Substitutions in a nanobody directed at a DUF5333 domain-containing protein

The target, from Rhodobacterales, had the sequence: MRRPIRHIAGAVLATLLGAGAGPAAASQDLPPLTENDHVWNSLLSASVGDAIQRKCPTISPRLFRAFRAAKDLERHALSLGYNPAQIEAFLDSSANKARMKAERDAYLAANGVSKDDPESYCRLGREEIARNTLTGSLLRETR

The starting binder, a 113-residue nanobody, was: DVQLQASGGGSVQAGGSLRLSCVASQNIFSFIVVGWYRQVPGSQRERVALIFGGRIFYAGSVEGRFTISRDNAKNSIYLQMNNLKPEDSAVYYCRASLFFAYWGQGTQVTVSS

In silico complex, binder last:
């Protein structure tokens, strides 16, 4: 069952693609970055990958890819008109971190991960890698 | 929730050395960027030293004098500060990020001439 991933990705991606029409309006009309589905869902995928690599000893992060993904998201936000201070405030926000944690935990639970079972994290990690998801692209299986 | 605890600040004469430590409540080797920032009152925080993507960066003003390191087994990052100058006086903060950033409480470094 891949309900949460396919449901979330499909609906959210379509919303993101509609947002960028060059408004003549003042920059104060930019929505909060929390409402940018591409940015938010990319961060969610990374957060899931982080949880997997912390709990599964046979899965490691692809740190260079993660760094490039972070820089690409930053560049994307800048291209939409957000300035560096707004991006930093978004990433520093305790409210945003709490929401991300809750959504990450919900994704893990929906995919059969149990906090008391490290192997359940490994199983999900292998599935994400095999399916070549965004989460999986940031991970690699070690021996 | 990630918590960072910075320590090791203090007062030292110019030319002296200090070693700052930052201990994380979670495994820090999974963070993309870890490092140290500093702030003088009335100014923005400035980057001092970072580890990211297997690379190390230093601010030009500290290169050759400061050394950043980490110990994944102890969930810690360190800043060895040698040949300290009065201009290095600041509150030093550790920071770790995967994408979202987490900050330690500051530790004061005071260098008297």
């Amino acid at each position: 069952m891949r309900r949460p991933i396919r449901h979330i990705a499909g609906a959210v991606l379509a919303t993101l693609l509609g947002a960028g029409a060059g408004p003549a309006a003042a920059s104060q009309d930019l929505p909060p970055l929390t409402e940018n589905d591409h940015v938010w869902n990319s961060l969610l995928s990374a957060s899931v990958g982080d949880a997997i690599q912390r709990k599964c000893p046979t899965i490691s992060p692809r740190l260079f890819r993660a760094f490039r993904a972070a820089k690409d998201l930053e560049r994307h936000a800048l291209s939409l008109g957000y300035n560096p201070a707004q991006i930093e405030a978004f990433l520093d926000s305790s409210a945003n971190k709490a929401r991300m944690k809750a959504e990450r935990d919900a994704y893990l639970a929906a995919n059969g991960v149990s906090k008391d079972d490290p192997e359940s994290y490994c199983r999900l990690g292998r599935e994400e890698i095999a399916r070549n998801t965004l989460t999986g692209s940031l991970l690699r299986e070690t021996r | 929730d990630v918590q960072l605890q910075a320590s090791g600040g203090g007062s030292v004469q110019a030319g002296g050395s200090l070693r700052l430590s930052c201990v994380a409540s979670q495994n820090i080797f999974s963070f993309i960027v870890v490092g140290w920032y500093r702030q003088v009152p009335g100014s923005q925080r400035e980057r001092v030293a970072l580890i990211f993507g297997g690379r190390i960066f230093y601010a030009g003003s500290v290169e050759g004098r400061f050394t950043i390191s980490r110990d994944n087994a102890k969930n810690s990052i360190y800043l060895q500060m040698n040949n300290l100058k009065p201009e290095d006086s600041a509150v030093y903060y550790c920071r770790a990020s995967l994408f979202f950033a987490y900050w330690g409480q500051g530790t004061q470094v005071t260098v008297s001439s």

The site was largely helical. It included the target's nonpolar L43, A46, P61, L63, F64, A66, F67, A69, A70, L73 and L91, and its charged D50, R54, E88, D92 and K97. Both chains are numbered sequentially, without an antibody numbering scheme. All structures and outcomes here were computed rather than measured and may not reflect real binding. The starting nanobody, which was the initial running best, could not be placed reliably on the target.

Trial 1. R95Q+L98T+F99L+Y102L altered CDR3 residues that had no assignable contacts. Under this variant, interaction with the target was predicted to be disfavoured. The placement remained uncertain, so contacts could not explain the loss.

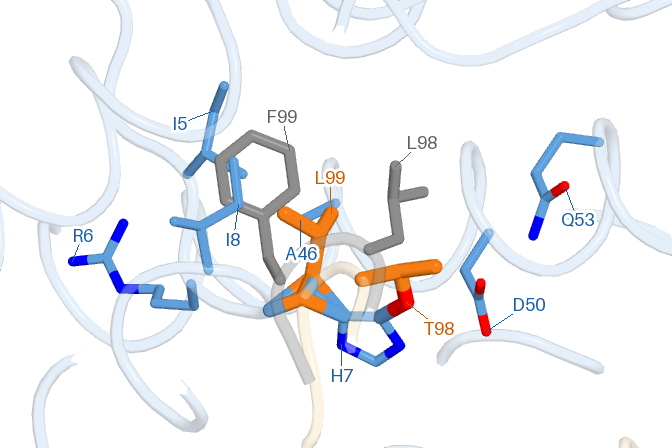
F99L and L98T near target A46, D50 and Q53, with the old binder overlaid on the new pose, old side chains gray, new ones orange and target residues blue. Each close-up shows one of several predicted models, with close polar atoms joined by dashes; the text goes by what most predictions agree on, which may be fewer bonds.

Trial 2. R95S alone replaced the long, positive CDR3 arginine, whose partners were still unknown, with a small hydroxyl side chain. Were the binder to take it on, the expected result would be a loss of binding. Again no dependable arrangement emerged to show why.

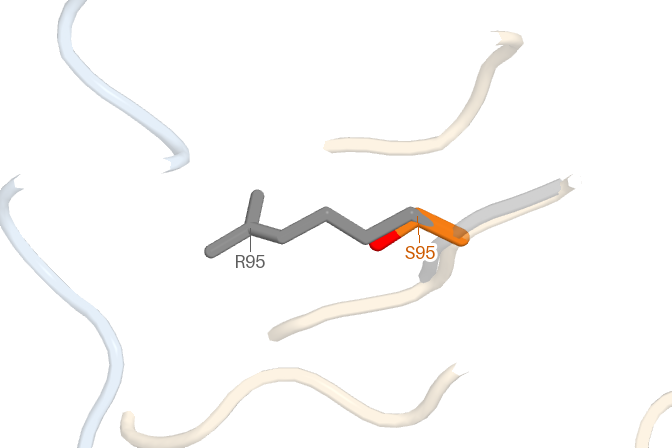
R95S, with no target residue close enough to be drawn.

Trial 3. F29Y added a hydroxyl to a CDR1 ring that had no established partner. With it in place, the binder plausibly bound better, according to the prediction, and the variant became the running best. The nanobody now had a defined position, with its Y29 against target P61 and L63. Aromatic rings sit well on proline, and the hydroxyl may have suited a partly exposed spot, although the contacts did not reveal its role.

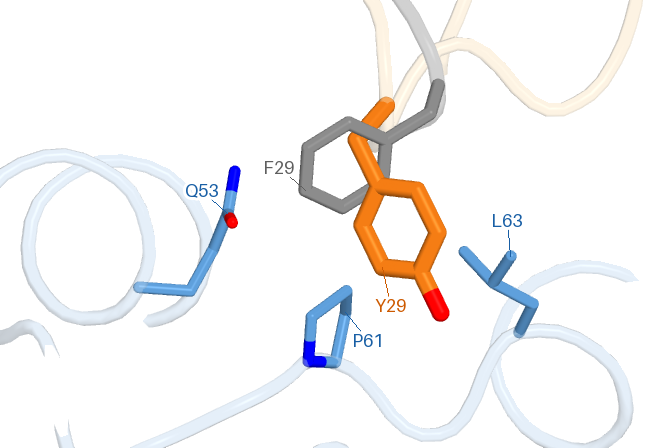
F29Y with target Q53, P61 and L63.

Trial 4. S30G+F52E+L98N+F99W spanned all three binding loops. Binder S30 had hydrogen-bonded to target D50, Q53 and R54, while F52 had no steady partner. Binder L98 had rested on target A66, and F99 on L43, A46, A69 and A70. The computed effect on binding was strongly favourable, and all four were carried forward. In a shifted pose, binder W99 kept the phenylalanine's partners and added target S42, L73 and L138, suggesting that the larger indole filled this mostly nonpolar pocket more fully. Binder N98 lay against target D50 and hydrogen-bonded to it, E52 leaned on target F67, and G30 only grazed the surface. Elsewhere, binder V33 met target F67, R95 formed a salt bridge with E88, and A101 reached L91, while Y29 left L63. This trial alone could not divide the credit.

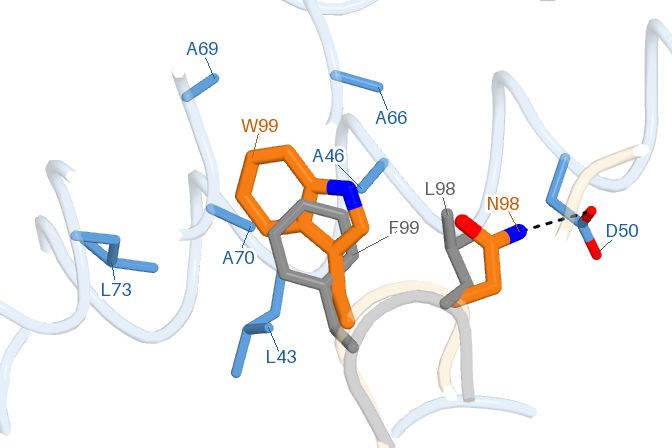
F99W and L98N among target L43, A46, D50, A66, A69, A70 and L73.

Trial 5. Q26L+I32L changed two CDR1 residues. Binder Q26 had hydrogen-bonded to target R54, and I32 had lain against A66 and F67. Under this variant, the modelled interaction was strongly disfavoured. Binder L26 touched R54 but could not hydrogen-bond through its side chain, while L32 kept the isoleucine's partners. The pose moved, loosening binder V33 from target F67, N98 from D50 and W99 from S42, despite a new salt bridge from R95 to target D92. Either the lost polar bond or the altered branching at position 32 could have been responsible.

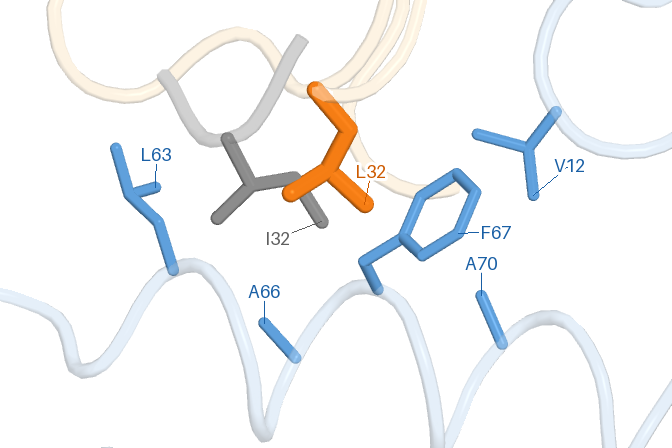
I32L beside target L63, A66, F67 and A70.

Trial 6. G53S+N98L replaced a CDR2 glycine that had brushed target F64 and F67, and the CDR3 asparagine bonded to target D50. Were the binder to adopt both, the predicted result would be a large loss of binding. Binder S53 found no steady partner, and L98 settled on target A66 and F67. The pose shifted, with binder I32 trading target A66 for L63, V33 leaving F67 and W99 leaving S42. Leucine could not satisfy the aspartate and may have displaced its neighbours, though the serine could also have contributed.

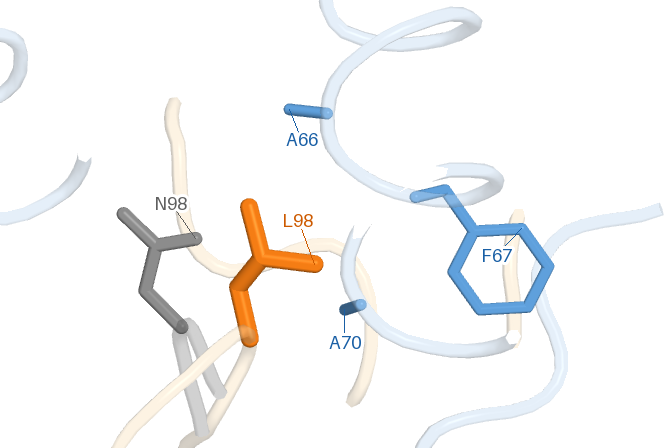
N98L with target A66, F67 and A70.

Trial 7. G30S restored the original CDR1 serine where glycine had only skimmed target Q53, P61 and L63. With it in place, the binder was expected to bind much worse. The serine regained its hydrogen bonds to target D50, Q53 and R54, but binder V33 lost target F67, R95 lost its bridge to E88, and N98 no longer nestled against D50. This single substitution showed that added hydrogen bonds need not help. Glycine probably allowed a backbone shape or a close approach on which the other contacts depended.

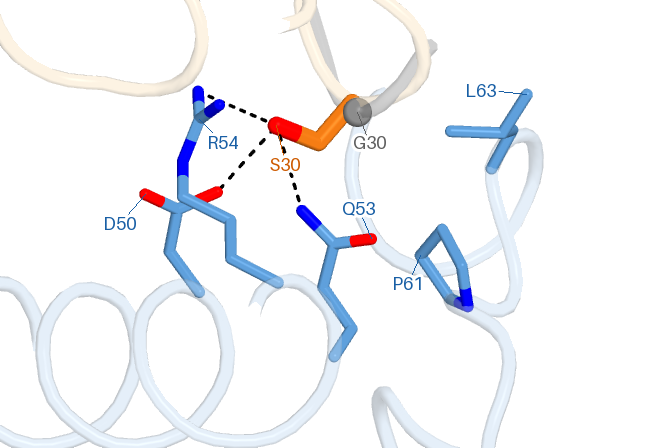
G30S with target D50, Q53, R54, P61 and L63.

Trial 8. Y29R+G30P+R95V+Y102D changed the binder's glycine 30 along with Y29, which had rested on target P61, R95, which had paired with E88, and Y102, which had lain against K97. The computed effect on binding was strongly unfavourable. The nanobody could no longer be placed with confidence. Two rings and a salt bridge had gone, and proline restricts a backbone that glycine leaves free, so several causes were possible.

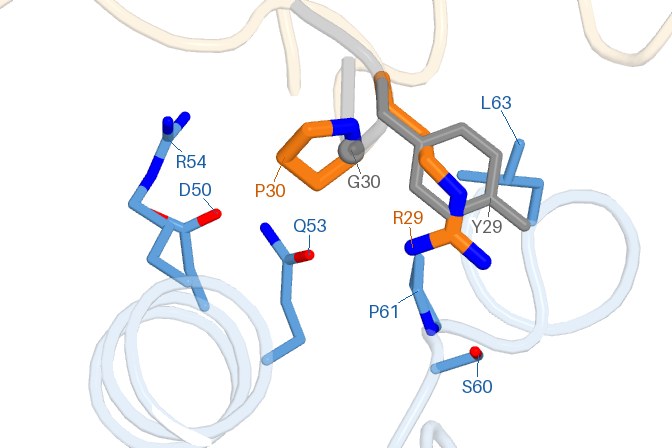
Y29R and G30P overlaid on the earlier pose, near target D50, Q53, R54, P61 and L63.

Trial 9. F31Y+R95E modified a CDR1 ring in faint contact with target R54 and L63, and reversed the charge of the arginine paired with target E88. Under this variant, interaction was predicted to be disfavoured. Binder Y31 remained as peripheral as before, and E95 had no steady partner. As the pose shifted, binder W103 lost its hydrogen bond to target E88 and A101 loosened from L91. Repulsion between the two glutamates was the likelier cause, though it was not tested alone.

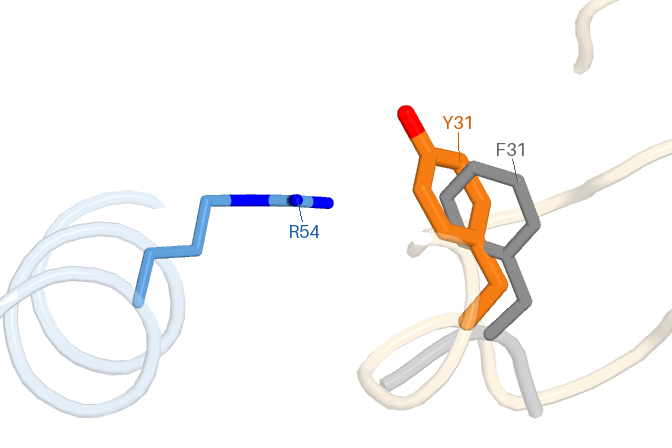
F31Y beside target R54.

Trial 10. F31L+N98S shrank the same lightly engaged ring and shortened the binder's partner for target D50. Were the binder to take on this pair, the modelled result would be a large loss of binding. Binder L31 made no lasting contact, and S98 merely brushed target A70. In the altered pose, binder E52 and R95 formed salt bridges with target K71 and D92, but V33 lost F67, W99 lost S42 and W103 lost E88. Serine was perhaps too short to reach D50, and the ring at position 31 may have supported its own loop.

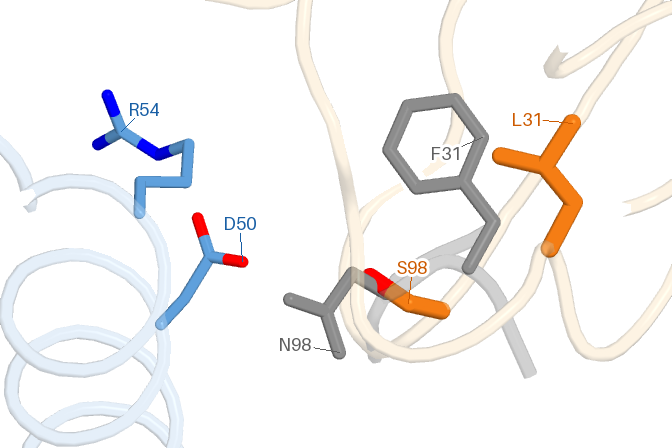
N98S and F31L with target D50 and R54.

Trial 11. G54D put an acidic side chain at a CDR2 position with no steady target contact. With it in place, the binder plausibly bound worse, as modelled. Binder D54 just reached target F64, and the pose shifted. A carboxylate gains little beside a phenyl ring, and the loop may have needed glycine's flexibility, but so faint a contact left the cause open.

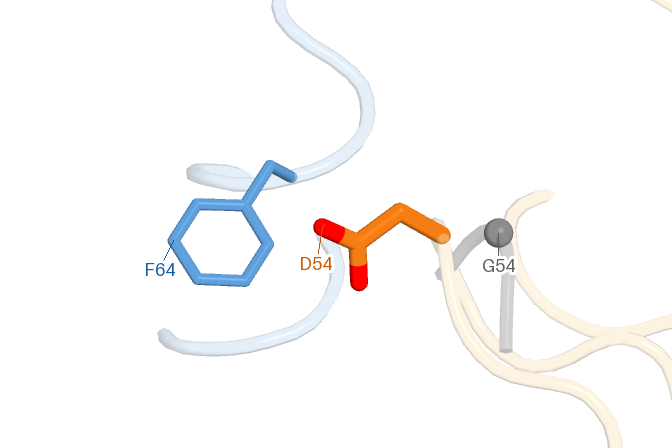
G54D beside target F64.

Trial 12. Y29S+N98R+W99Y+F100T replaced binder Y29 on target P61, N98 at D50, W99 in its pocket, and F100, which had lain among target L43, L91, N96, K97 and M100. The predicted effect on binding was strongly unfavourable. No reliable placement survived. Shrinking three aromatic side chains probably removed much of the buried surface, and any attraction between the new arginine and target D50 did not compensate.

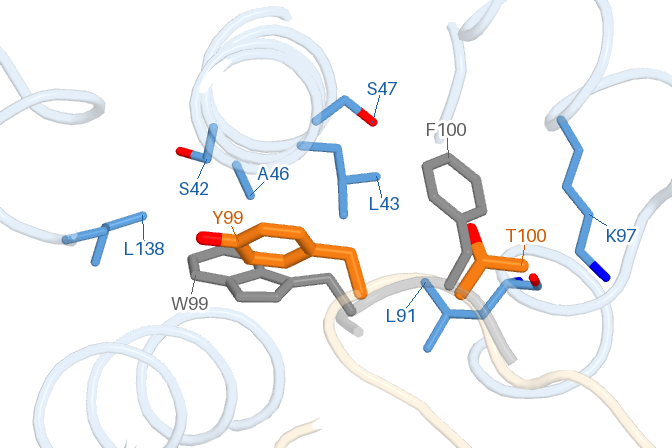
W99Y and F100T overlaid on the earlier pose, among target S42, L43, A46, L91, K97 and L138.

Trial 13. R55Q removed a positive charge from a CDR2 residue with no regular partner on the target. Under this variant, the computed interaction was essentially unaffected, and the running best stood. The glutamine was equally unengaged, as would be expected of a position facing solvent.

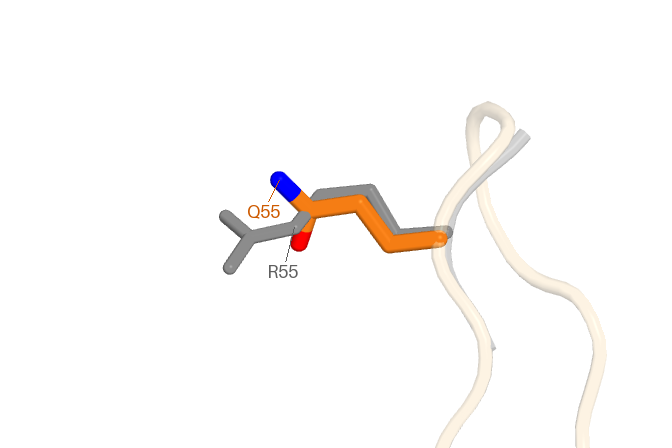
R55Q, with no target residue near enough to be shown.

Trial 14. G30R+N98V replaced the binder glycine that skimmed target Q53, P61 and L63, and the asparagine bonded to D50. Were the binder to carry both, the expected result would be a large loss of binding. Binder R30 formed a salt bridge with target D50 but came close to the like-charged R54, while V98 only grazed A66 and A70. Binder N27 lost its backbone hydrogen bond to target R54, V33 lost F67 and A101 loosened from L91. New bridges to target K71 and D92 did not offset this. As with serine, a side chain at position 30 probably disturbed the wider fit, here compounded by the missing asparagine.

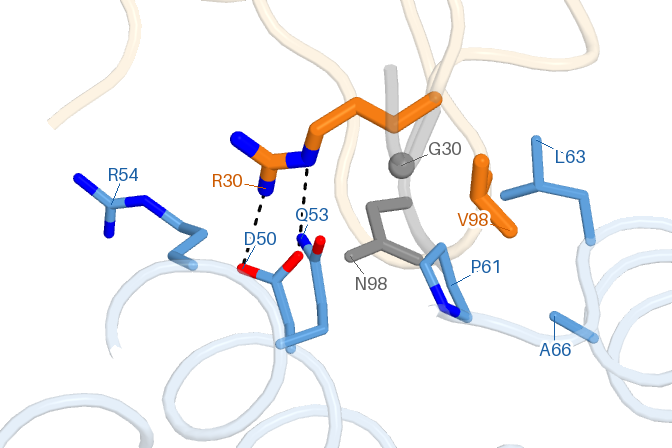
G30R and N98V with target D50, Q53, R54 and A66.

Trial 15. R55Q+A101S combined a change at the unengaged CDR2 arginine with one in CDR3. Binder A101 had lain against target L91 and shared backbone hydrogen bonds with L91 and K97. With both in place, the binder was predicted to bind better, and the variant became the running best. Binder S101 kept those contacts, added a hydrogen bond to target E88 and touched D92, while Q55 only brushed F64. Since R55Q alone had been neutral, the gain probably came from the serine, small enough to preserve the backbone pairing yet able to donate to the carboxylate.

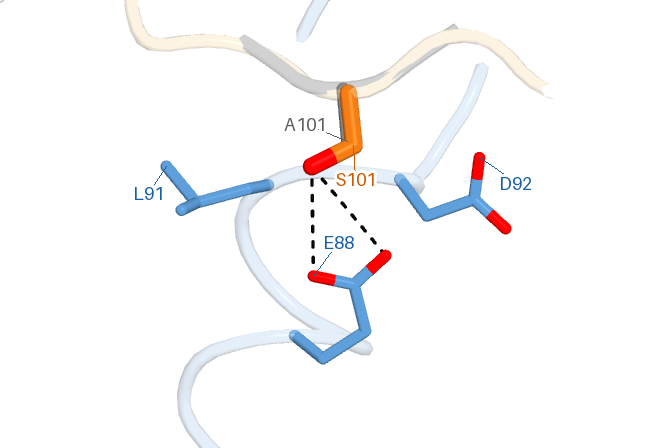
A101S with target E88, L91 and D92.

The best design overall was that of trial 15, carrying F29Y+S30G+F52E+R55Q+L98N+F99W+A101S. It had a confidently modelled interface and was predicted to bind far better than the start. Its sequence was: DVQLQASGGGSVQAGGSLRLSCVASQNIYGFIVVGWYRQVPGSQRERVALIEGGQIFYAGSVEGRFTISRDNAKNSIYLQMNNLKPEDSAVYYCRASNWFSYWGQGTQVTVSS

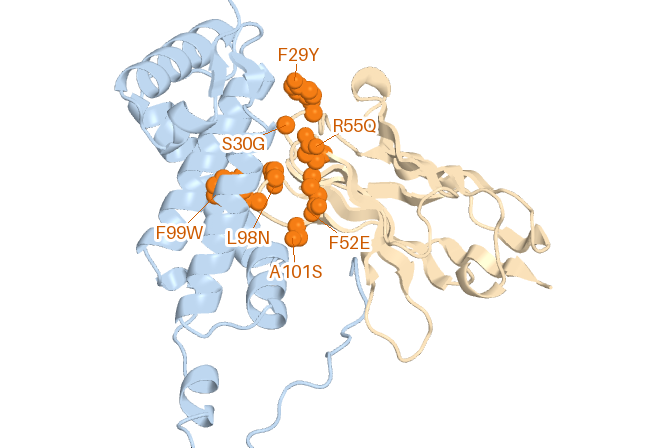
The final complex, with the target pale blue, the binder pale orange and the side chains that differ from the start as orange spheres.

The predictions favoured a binder anchored by large CDR3 aromatics, with W99 in the pocket around target L43, A46, A69, A70 and L73, F100 among L43, L91 and M100, and Y102 against K97. Target E88 was best met by a positive charge and hydrogen-bond donors, supplied by binder R95, S101 and framework W103. Asparagine appeared to suit binder position 98, near target D50, although it and the CDR3 aromatics were only ever varied alongside other substitutions. In CDR1, the predictions favoured tyrosine at 29 against target P61 and glycine at 30, with the branched nonpolar I32 and V33 joining E52 of CDR2 around target F67. Binder position 55 accepted either arginine or glutamine.

The predictions argued against a side chain at binder position 30, aspartate at 54, removal or reversal of the charge at 95, and smaller residues at 99 and 100. New hydrogen bonds or salt bridges brought no predicted benefit when they came at the expense of the fit around target F67, D50 and E88.